Scientist: The target is an energy transducer TonB family protein from Pseudomonadota, possibly just one domain of it: MGRYVGLLRPMIQQNLHVPAALRAMGLSGKATVEFEISPTGQLLWAKIIQPSPLSAVNRAALAAVKDGGFPPFLKKMPQRNTVFQIDVEVGAGSS

The starting nanobody, numbered sequentially along its chain, is: QVQLQESGGGLVQAGGSLRLSCAASGTISSNNVMGWYRQAPGKEREFVATIPDDGSPYYADSVKGRFTISRDNAKNTVYLQMNSLKPEDTAVYYCAVLYYGPGSKRYWGQGTQVTVSS

Backbone model:
Amino acid sequence: MGRYVGLLRPMIQQNLHVPAALRAMGLSGKATVEFEISPTGQLLWAKIIQPSPLSAVNRAALAAVKDGGFPPFLKKMPQRNTVFQIDVEVGAGSS
Amino acid sequence: QVQLQESGGGLVQAGGSLRLSCAASGTISSNNVMGWYRQAPGKEREFVATIPDDGSPYYADSVKGRFTISRDNAKNTVYLQMNSLKPEDTAVYYCAVLYYGPGSKRYWGQGTQVTVSS
Repeated sequence: MGRYVGLLRPMIQQNLHVPAALRAMGLSGKATVEFEISPTGQLLWAKIIQPSPLSAVNRAALAAVKDGGFPPFLKKMPQRNTVFQIDVEVGAGSS
Repeated sequence: QVQLQESGGGLVQAGGSLRLSCAASGTISSNNVMGWYRQAPGKEREFVATIPDDGSPYYADSVKGRFTISRDNAKNTVYLQMNSLKPEDTAVYYCAVLYYGPGSKRYWGQGTQVTVSS
């Protein structure tokens, strides 16, 4: 579990497109995304569960998860659809 | 507690269409994902399609372009329009509701049989 989550976070951060308005203003934020993926890495759904006050942060965080190409589960993990929560940081310093 | 009732299953020839419906009743809160899963004999239950309360749909690769999920939030009902059906779509189709966030729970319907003849 921990090793697999360690793969997810950087992959999600790599998919992140920081909105130009946030970069220009030097603003940043964090949103928590809850999502479910299959053992083969297929995304079943994604939703913001802890929003940033900045709507641009929330949209960017959700898009980064939706655009993610997730790897298959590790062999030792339970081979069933699994829900994850990841804090996604969005802002001038993240890119 | 949430209760789910599927309908619309049946026997259809390959290339045909079916529309599944699932009504949710009981204590229904916001922040939910409704969806369809299926289980063929001797196989594990597999994801078919989901649609969160914001209306953004998700599909398994095997059904993209052939199946369309939709929902009516006023009726707490999810639909699955299945077109271009193939014999490999034969399965029991289960409706599911997941409440995401703190204290999340998942509820399943009893299932409806879909049989696609060649």

Colleague: The structures are predictions, and every verdict on binding is computed from them rather than measured.

Scientist: The first candidate combines V33I in the nanobody's CDR1 with Y58L in CDR2. What happens?

Colleague: The modelled interface deteriorates sharply. In the starting design, V33 rests against the target's W45. Y58 lies against target residues L43, L44, W45 and K66 and hydrogen-bonds to the backbone of A46. The candidate has no reliable pose, and this pair alone cannot tell us which substitution is responsible.

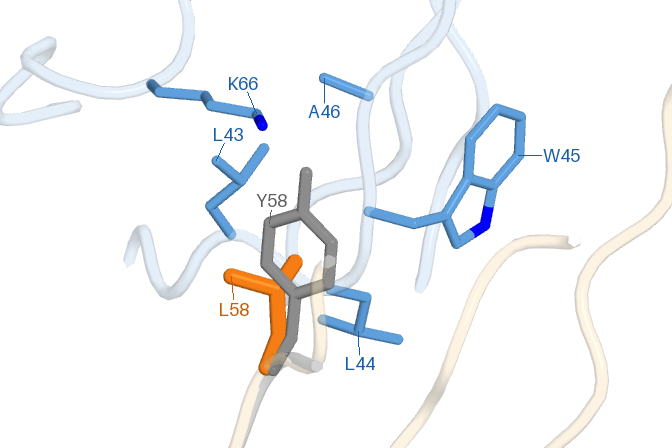
Y58L overlaid on the parent pose near L43, L44, W45, A46 and K66, with the old side chain gray, the new one orange and target residues blue. Throughout, dashed lines are the polar contacts of just the one model drawn; the text follows the consensus of the predictions, so the two can differ.

Scientist: And Y58L by itself?

Colleague: Again the modelled interface deteriorates badly, with no dependable pose, so this substitution is damaging even without V33I. Leucine is hydrophobic, but it lacks tyrosine's broad ring and hydroxyl. It probably cannot both cover the target's L43 to W45 stretch and bond to the A46 backbone.

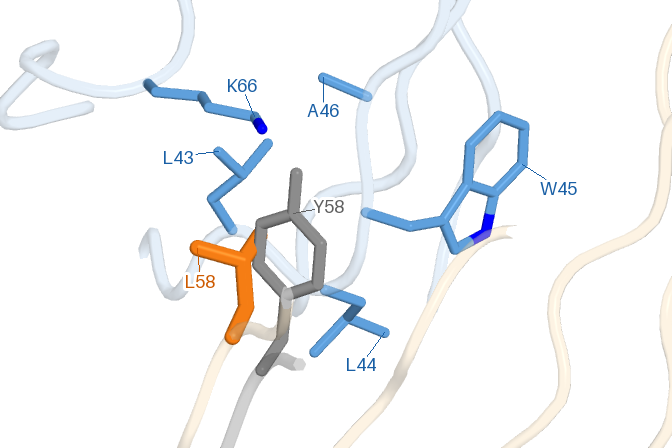
Y58L beside target residues L43, L44, W45, A46 and K66.

Scientist: What about S56Y, also in CDR2?

Colleague: The modelled interface improves. Serine hydrogen-bonds to K66 on a target helix, whereas tyrosine packs against that lysine, whose long carbon chain plausibly suits an aromatic ring. The binder's D54 also gains packing against the target's K47, on top of its salt bridge. This candidate becomes the parent sequence.

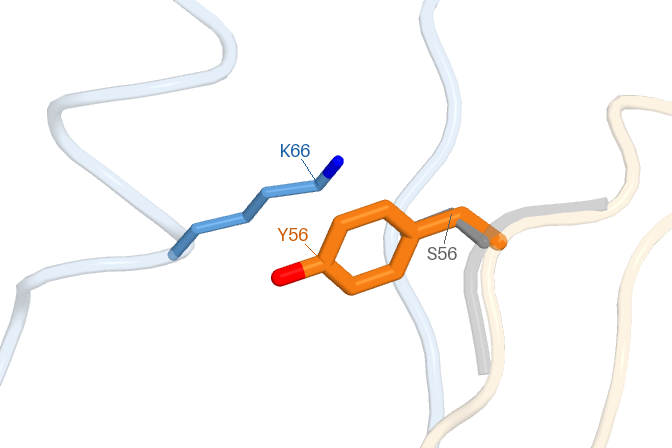
S56Y beside the target's K66.

Scientist: How does Y100Q in CDR3 compare with that parent sequence?

Colleague: It makes the modelled interface deteriorate. Y100 packs against W45, K47 and I49 on a target strand, while glutamine finds no lasting contact. The binder's D54 loses its hold on K47, and L98 comes away from W45. New contacts from the binder's N31 and V33 to K47, and from Y99 to the target's E34, do not compensate. The ring seems to support its neighbours' contacts as well as making its own.

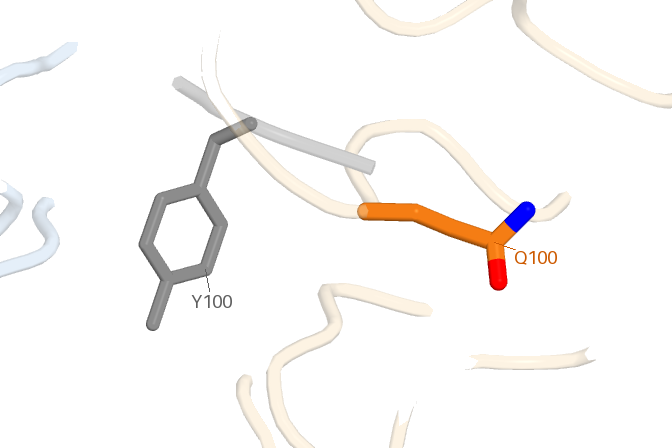
Y100Q with the earlier binder overlaid on the new pose, where no target residue is near enough to be drawn.

Scientist: Next, Y56W in CDR2 together with L98Y in CDR3?

Colleague: With these, the modelled interface improves. Tryptophan at 56 only grazes the target's K66. Tyrosine at 98 keeps leucine's packing on the target's W45, reaches V83 and adds a hydrogen bond to E34. Those additions make position 98 the likelier source of the gain, though neither substitution is tested alone. Both carry forward into the new parent sequence.

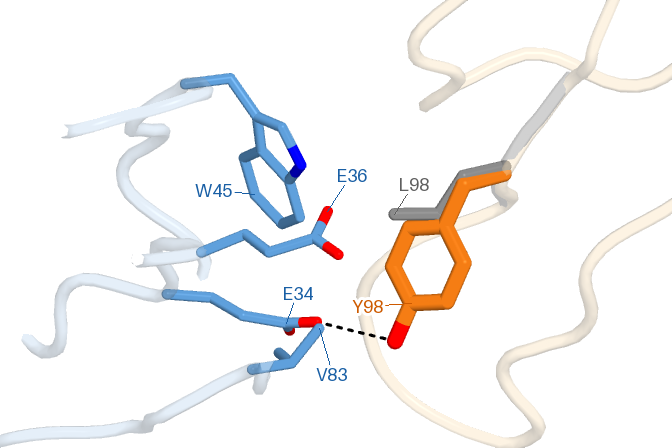
L98Y among target residues E34, E36, W45 and V83.

Scientist: What do D54Q and Y58K do in CDR2?

Colleague: They bring a steep deterioration in the modelled interface, and no trustworthy pose emerges. Neutral glutamine cannot keep D54's salt bridge to the target's K47. Lysine replaces the ring lying over the target's L43, L44 and W45 with a flexible, charged chain. Either could be costly.

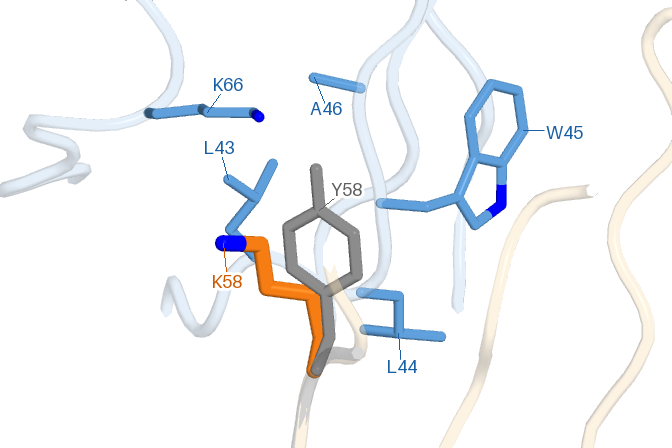
Y58K overlaid on the parent pose near target residues L43, L44, W45, A46 and K66.

Scientist: And the single substitution P52Q in that loop?

Colleague: The modelled interface deteriorates severely. P52 sits against the target's K47, and with glutamine the complex cannot be placed with confidence. Proline restricts the backbone, so it may also position the binder's D53 and D54, which both form salt bridges with that lysine.

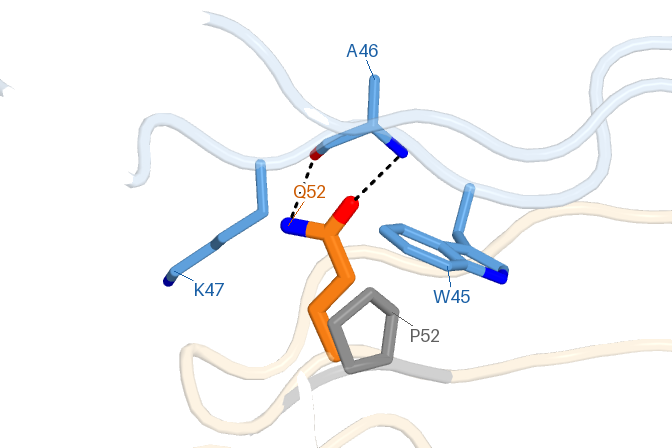
P52Q beside target residues W45, A46 and K47.

Scientist: Suppose V33G in CDR1 is paired with G101V in CDR3?

Colleague: That pair makes the modelled interface deteriorate greatly, leaving no credible pose. Glycine at 33 removes the side chain touching the target's W45. G101 hydrogen-bonds through its backbone to the target's E34, and a branched valine might disfavor the loop shape this requires. Their effects cannot be separated.

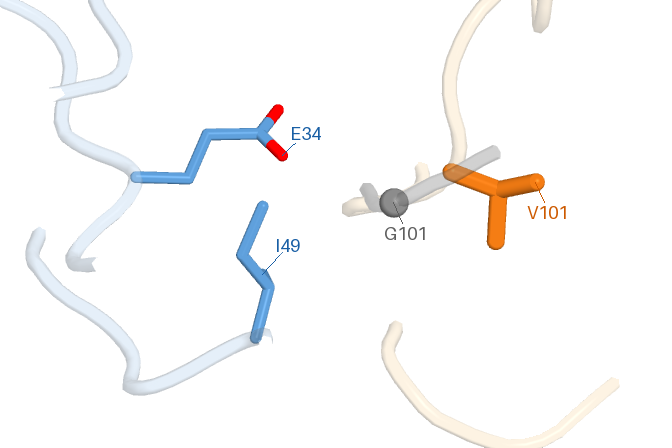
G101V overlaid on the parent pose near target residues E34 and I49.

Scientist: What does Y58G give?

Colleague: A large deterioration of the modelled interface, without a convincing pose. Glycine offers no side chain to cover the target's L43, L44 and W45 or to reach the A46 backbone. Together with the leucine result, this suggests that tyrosine supplies a central part of the interface.

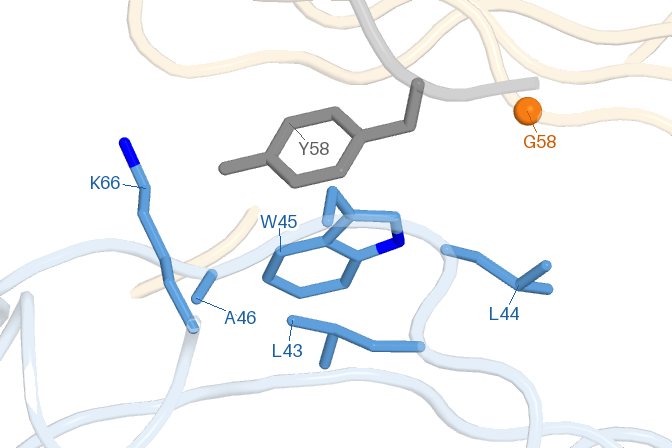
Y58G beside target residues L43, L44, W45, A46 and K66.

Scientist: How about Y100N with R106P, both in CDR3?

Colleague: Here the modelled interface deteriorates heavily, and the pose is uncertain. Asparagine is small and polar, an unlikely replacement for a ring spanning the target's W45, K47 and I49. Proline removes R106's salt bridge to the target's E36 and constrains the backbone. Both may contribute.

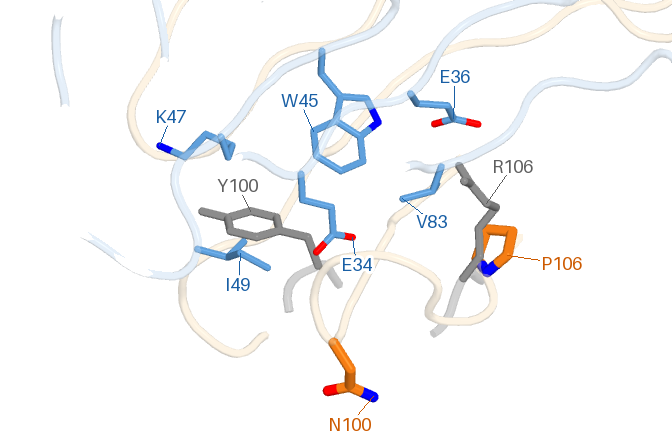
Y100N and R106P overlaid on the parent pose near target residues E34, E36, W45, K47, I49 and V83.

Scientist: And Y98R with Y100A?

Colleague: The modelled interface deteriorates, though more moderately. Arginine at 98 still packs on the target's W45 and V83, and forms a salt bridge with E34 where tyrosine has a hydrogen bond. Alanine at 100 merely brushes the target's E34, K47 and I49. The binder's N31 gains a hydrogen bond to K47 and W56 settles against the target's K66, but D54 loses its salt bridge. The missing ring at 100 is the likelier cause, since Y100Q breaks that bridge too.

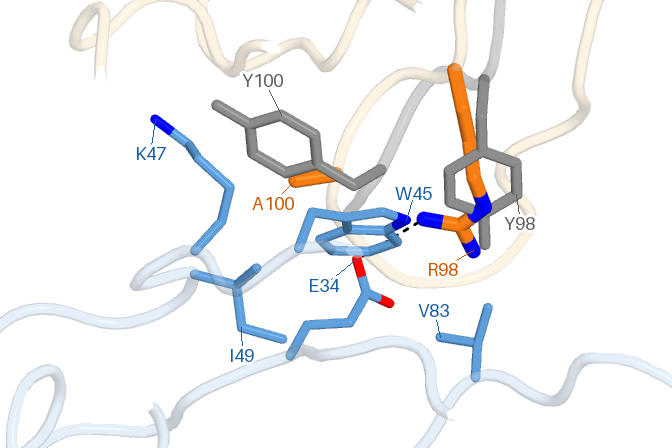
Y98R and Y100A among target residues E34, W45, K47, I49 and V83.

Scientist: What if P52R in CDR2 accompanies Y100N in CDR3?

Colleague: The modelled interface deteriorates drastically, with no settled pose. Both original residues pack against the target's K47, so that lysine loses two partners at once. Arginine would also bring a positive charge close to it, although the blame cannot be assigned to either substitution.

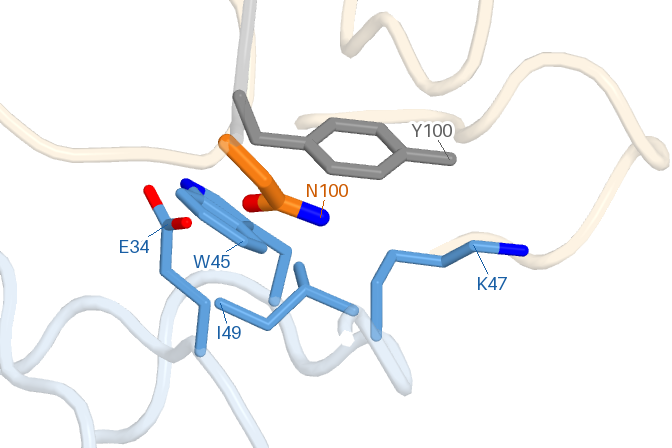
Y100N overlaid on the parent pose near target residues E34, W45, K47 and I49.

Scientist: How do Y59W in CDR2 and Y100F in CDR3 fare?

Colleague: The modelled interface deteriorates markedly. Either residue at 59 only skims the target's Q42. Phenylalanine at 100 keeps the target's W45 and K47 but trades I49 for E34, and the binder's G101 loses its backbone bond to E34. Meanwhile the binder's N31 bonds to K47 and Y58 touches the target's K66. These modest shifts do not explain so large a drop, and we cannot pin it on the missing hydroxyl.

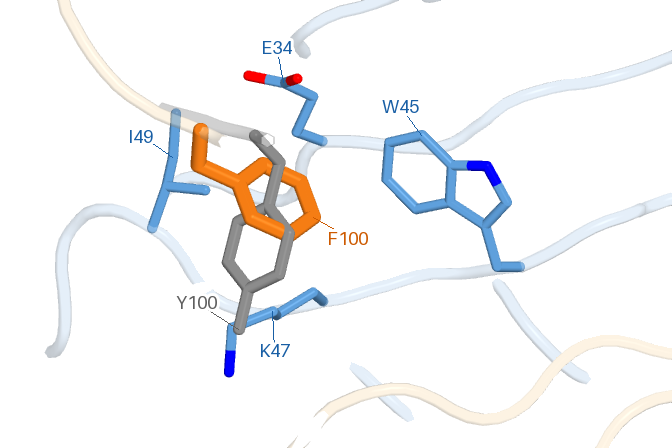
Y100F among target residues E34, W45, K47 and I49.

Scientist: And W56I in CDR2 with Y98F in CDR3?

Colleague: There is a major deterioration in the modelled interface, and no pose can be trusted. W56 has little contact with the target's K66 to lose. Phenylalanine at 98 keeps a ring but cannot make tyrosine's hydrogen bond to the target's E34. That may matter, yet earlier designs hold a pose with leucine there, so the lost bond seems an incomplete explanation.

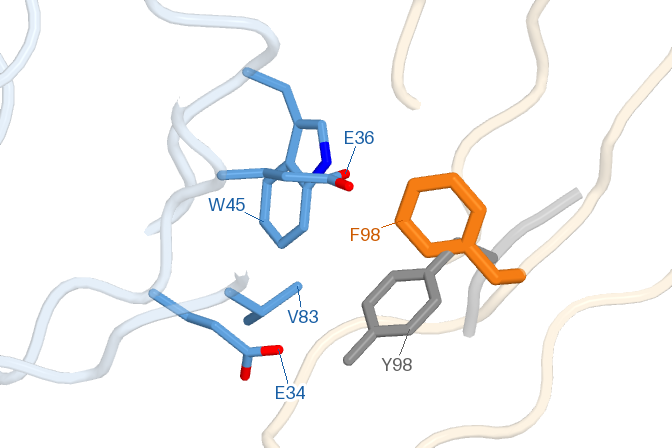
Y98F overlaid on the parent pose near target residues E34, E36, W45 and V83.

Scientist: What comes of Y59K in CDR2 plus G101S in CDR3?

Colleague: The modelled interface deteriorates by a wide margin, with no clear placement of the binder. Y59 hardly meets the target's Q42, but may support the nanobody's own structure. Serine could in principle keep G101's backbone bond to the target's E34, unless the loop needs glycine's flexibility. The contacts leave the cause open.

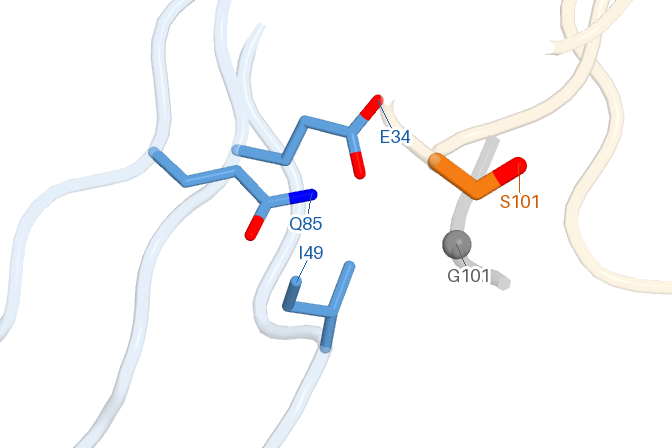
G101S overlaid on the parent pose near target residues E34, I49 and Q85.

Scientist: What about Y100R alone?

Colleague: The modelled interface deteriorates sharply and lacks a reliable pose. Arginine is large, but it swaps the ring over the target's W45, K47 and I49 for a positive charge that K47 may repel. Size alone appears insufficient here.

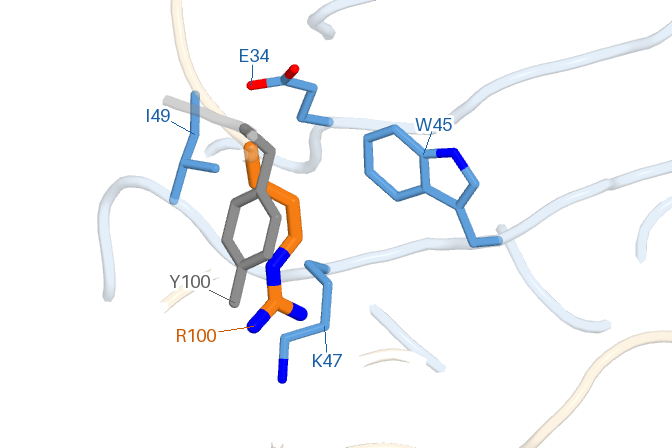
Y100R overlaid on the parent pose near target residues E34, W45, K47 and I49.

Scientist: And P52A?

Colleague: That makes the modelled interface deteriorate steeply. Alanine scarcely reaches the target's K47, where proline packs against it. Since a small side chain and the longer glutamine both fare poorly, proline's particular shape and rigidity are probably what count.

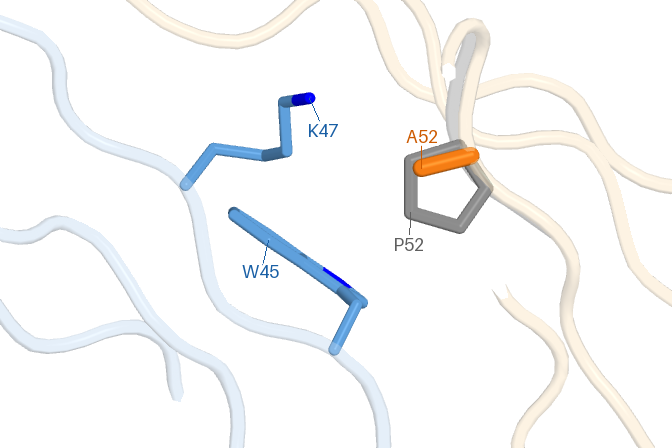
P52A beside target residues W45 and K47.

Scientist: How about Y58F in CDR2 with G101R in CDR3?

Colleague: The modelled interface deteriorates greatly, and no firm pose results. Phenylalanine retains the ring but lacks the hydroxyl that presumably bonds to the target's A46 backbone. Arginine adds bulk where G101's backbone meets the target's E34. Because they come together, this does not establish that the hydroxyl is essential.

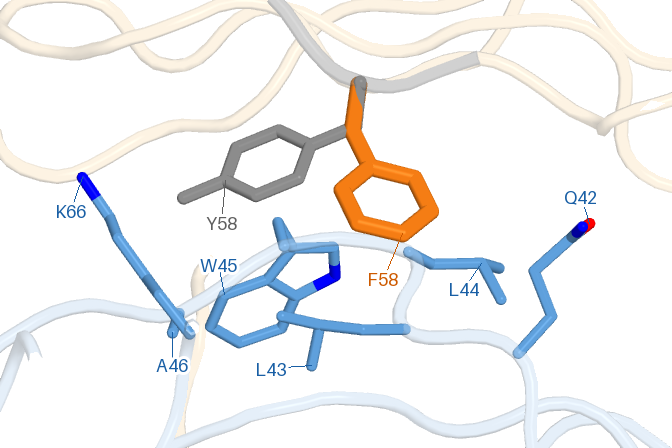
Y58F overlaid on the parent pose near target residues Q42, L43, L44, W45, A46 and K66.

Scientist: Which design comes out best overall?

Colleague: The one carrying S56W and L98Y relative to the start. Its modelled interface improves greatly over the starting design, although the prediction is only moderately confident. Its sequence is: QVQLQESGGGLVQAGGSLRLSCAASGTISSNNVMGWYRQAPGKEREFVATIPDDGWPYYADSVKGRFTISRDNAKNTVYLQMNSLKPEDTAVYYCAVYYYGPGSKRYWGQGTQVTVSS

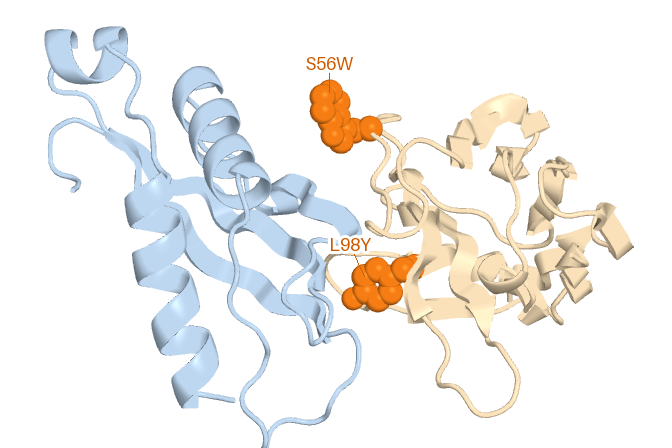
The final complex, with the target pale blue, the binder pale orange and the side chains that differ from the start as orange spheres.

Scientist: So what does this target want from a binder?

Colleague: The predictions favor covering the target strand around W45 and K47, with polar contacts around that patch. The binder's V33, Y58, Y98 and Y100 all pack on W45. Tyrosine is preferred at 58, where it also bonds to the A46 backbone, and at 100, where it extends over K47 and I49. The target's K47 is further met by the binder's rigid P52 and acidic D53 and D54.

At binder position 98, the favored designs have a side chain that reaches the target's V83 and bonds to E34, while G101's backbone also meets E34 and R106 pairs with E36. In the framework, F47 packs on the target's Q42 and L44 and D61 bonds to Q42, and T50 in CDR2 bonds to the L44 backbone. An aromatic residue at 56 is favored, despite tryptophan's slight contact.

The predictions argue most clearly against replacing P52, shrinking Y58, or putting a polar or positive side chain in place of Y100. They also suggest leaving V33, D54, Y59, G101 and R106 alone, though that evidence comes only from paired substitutions.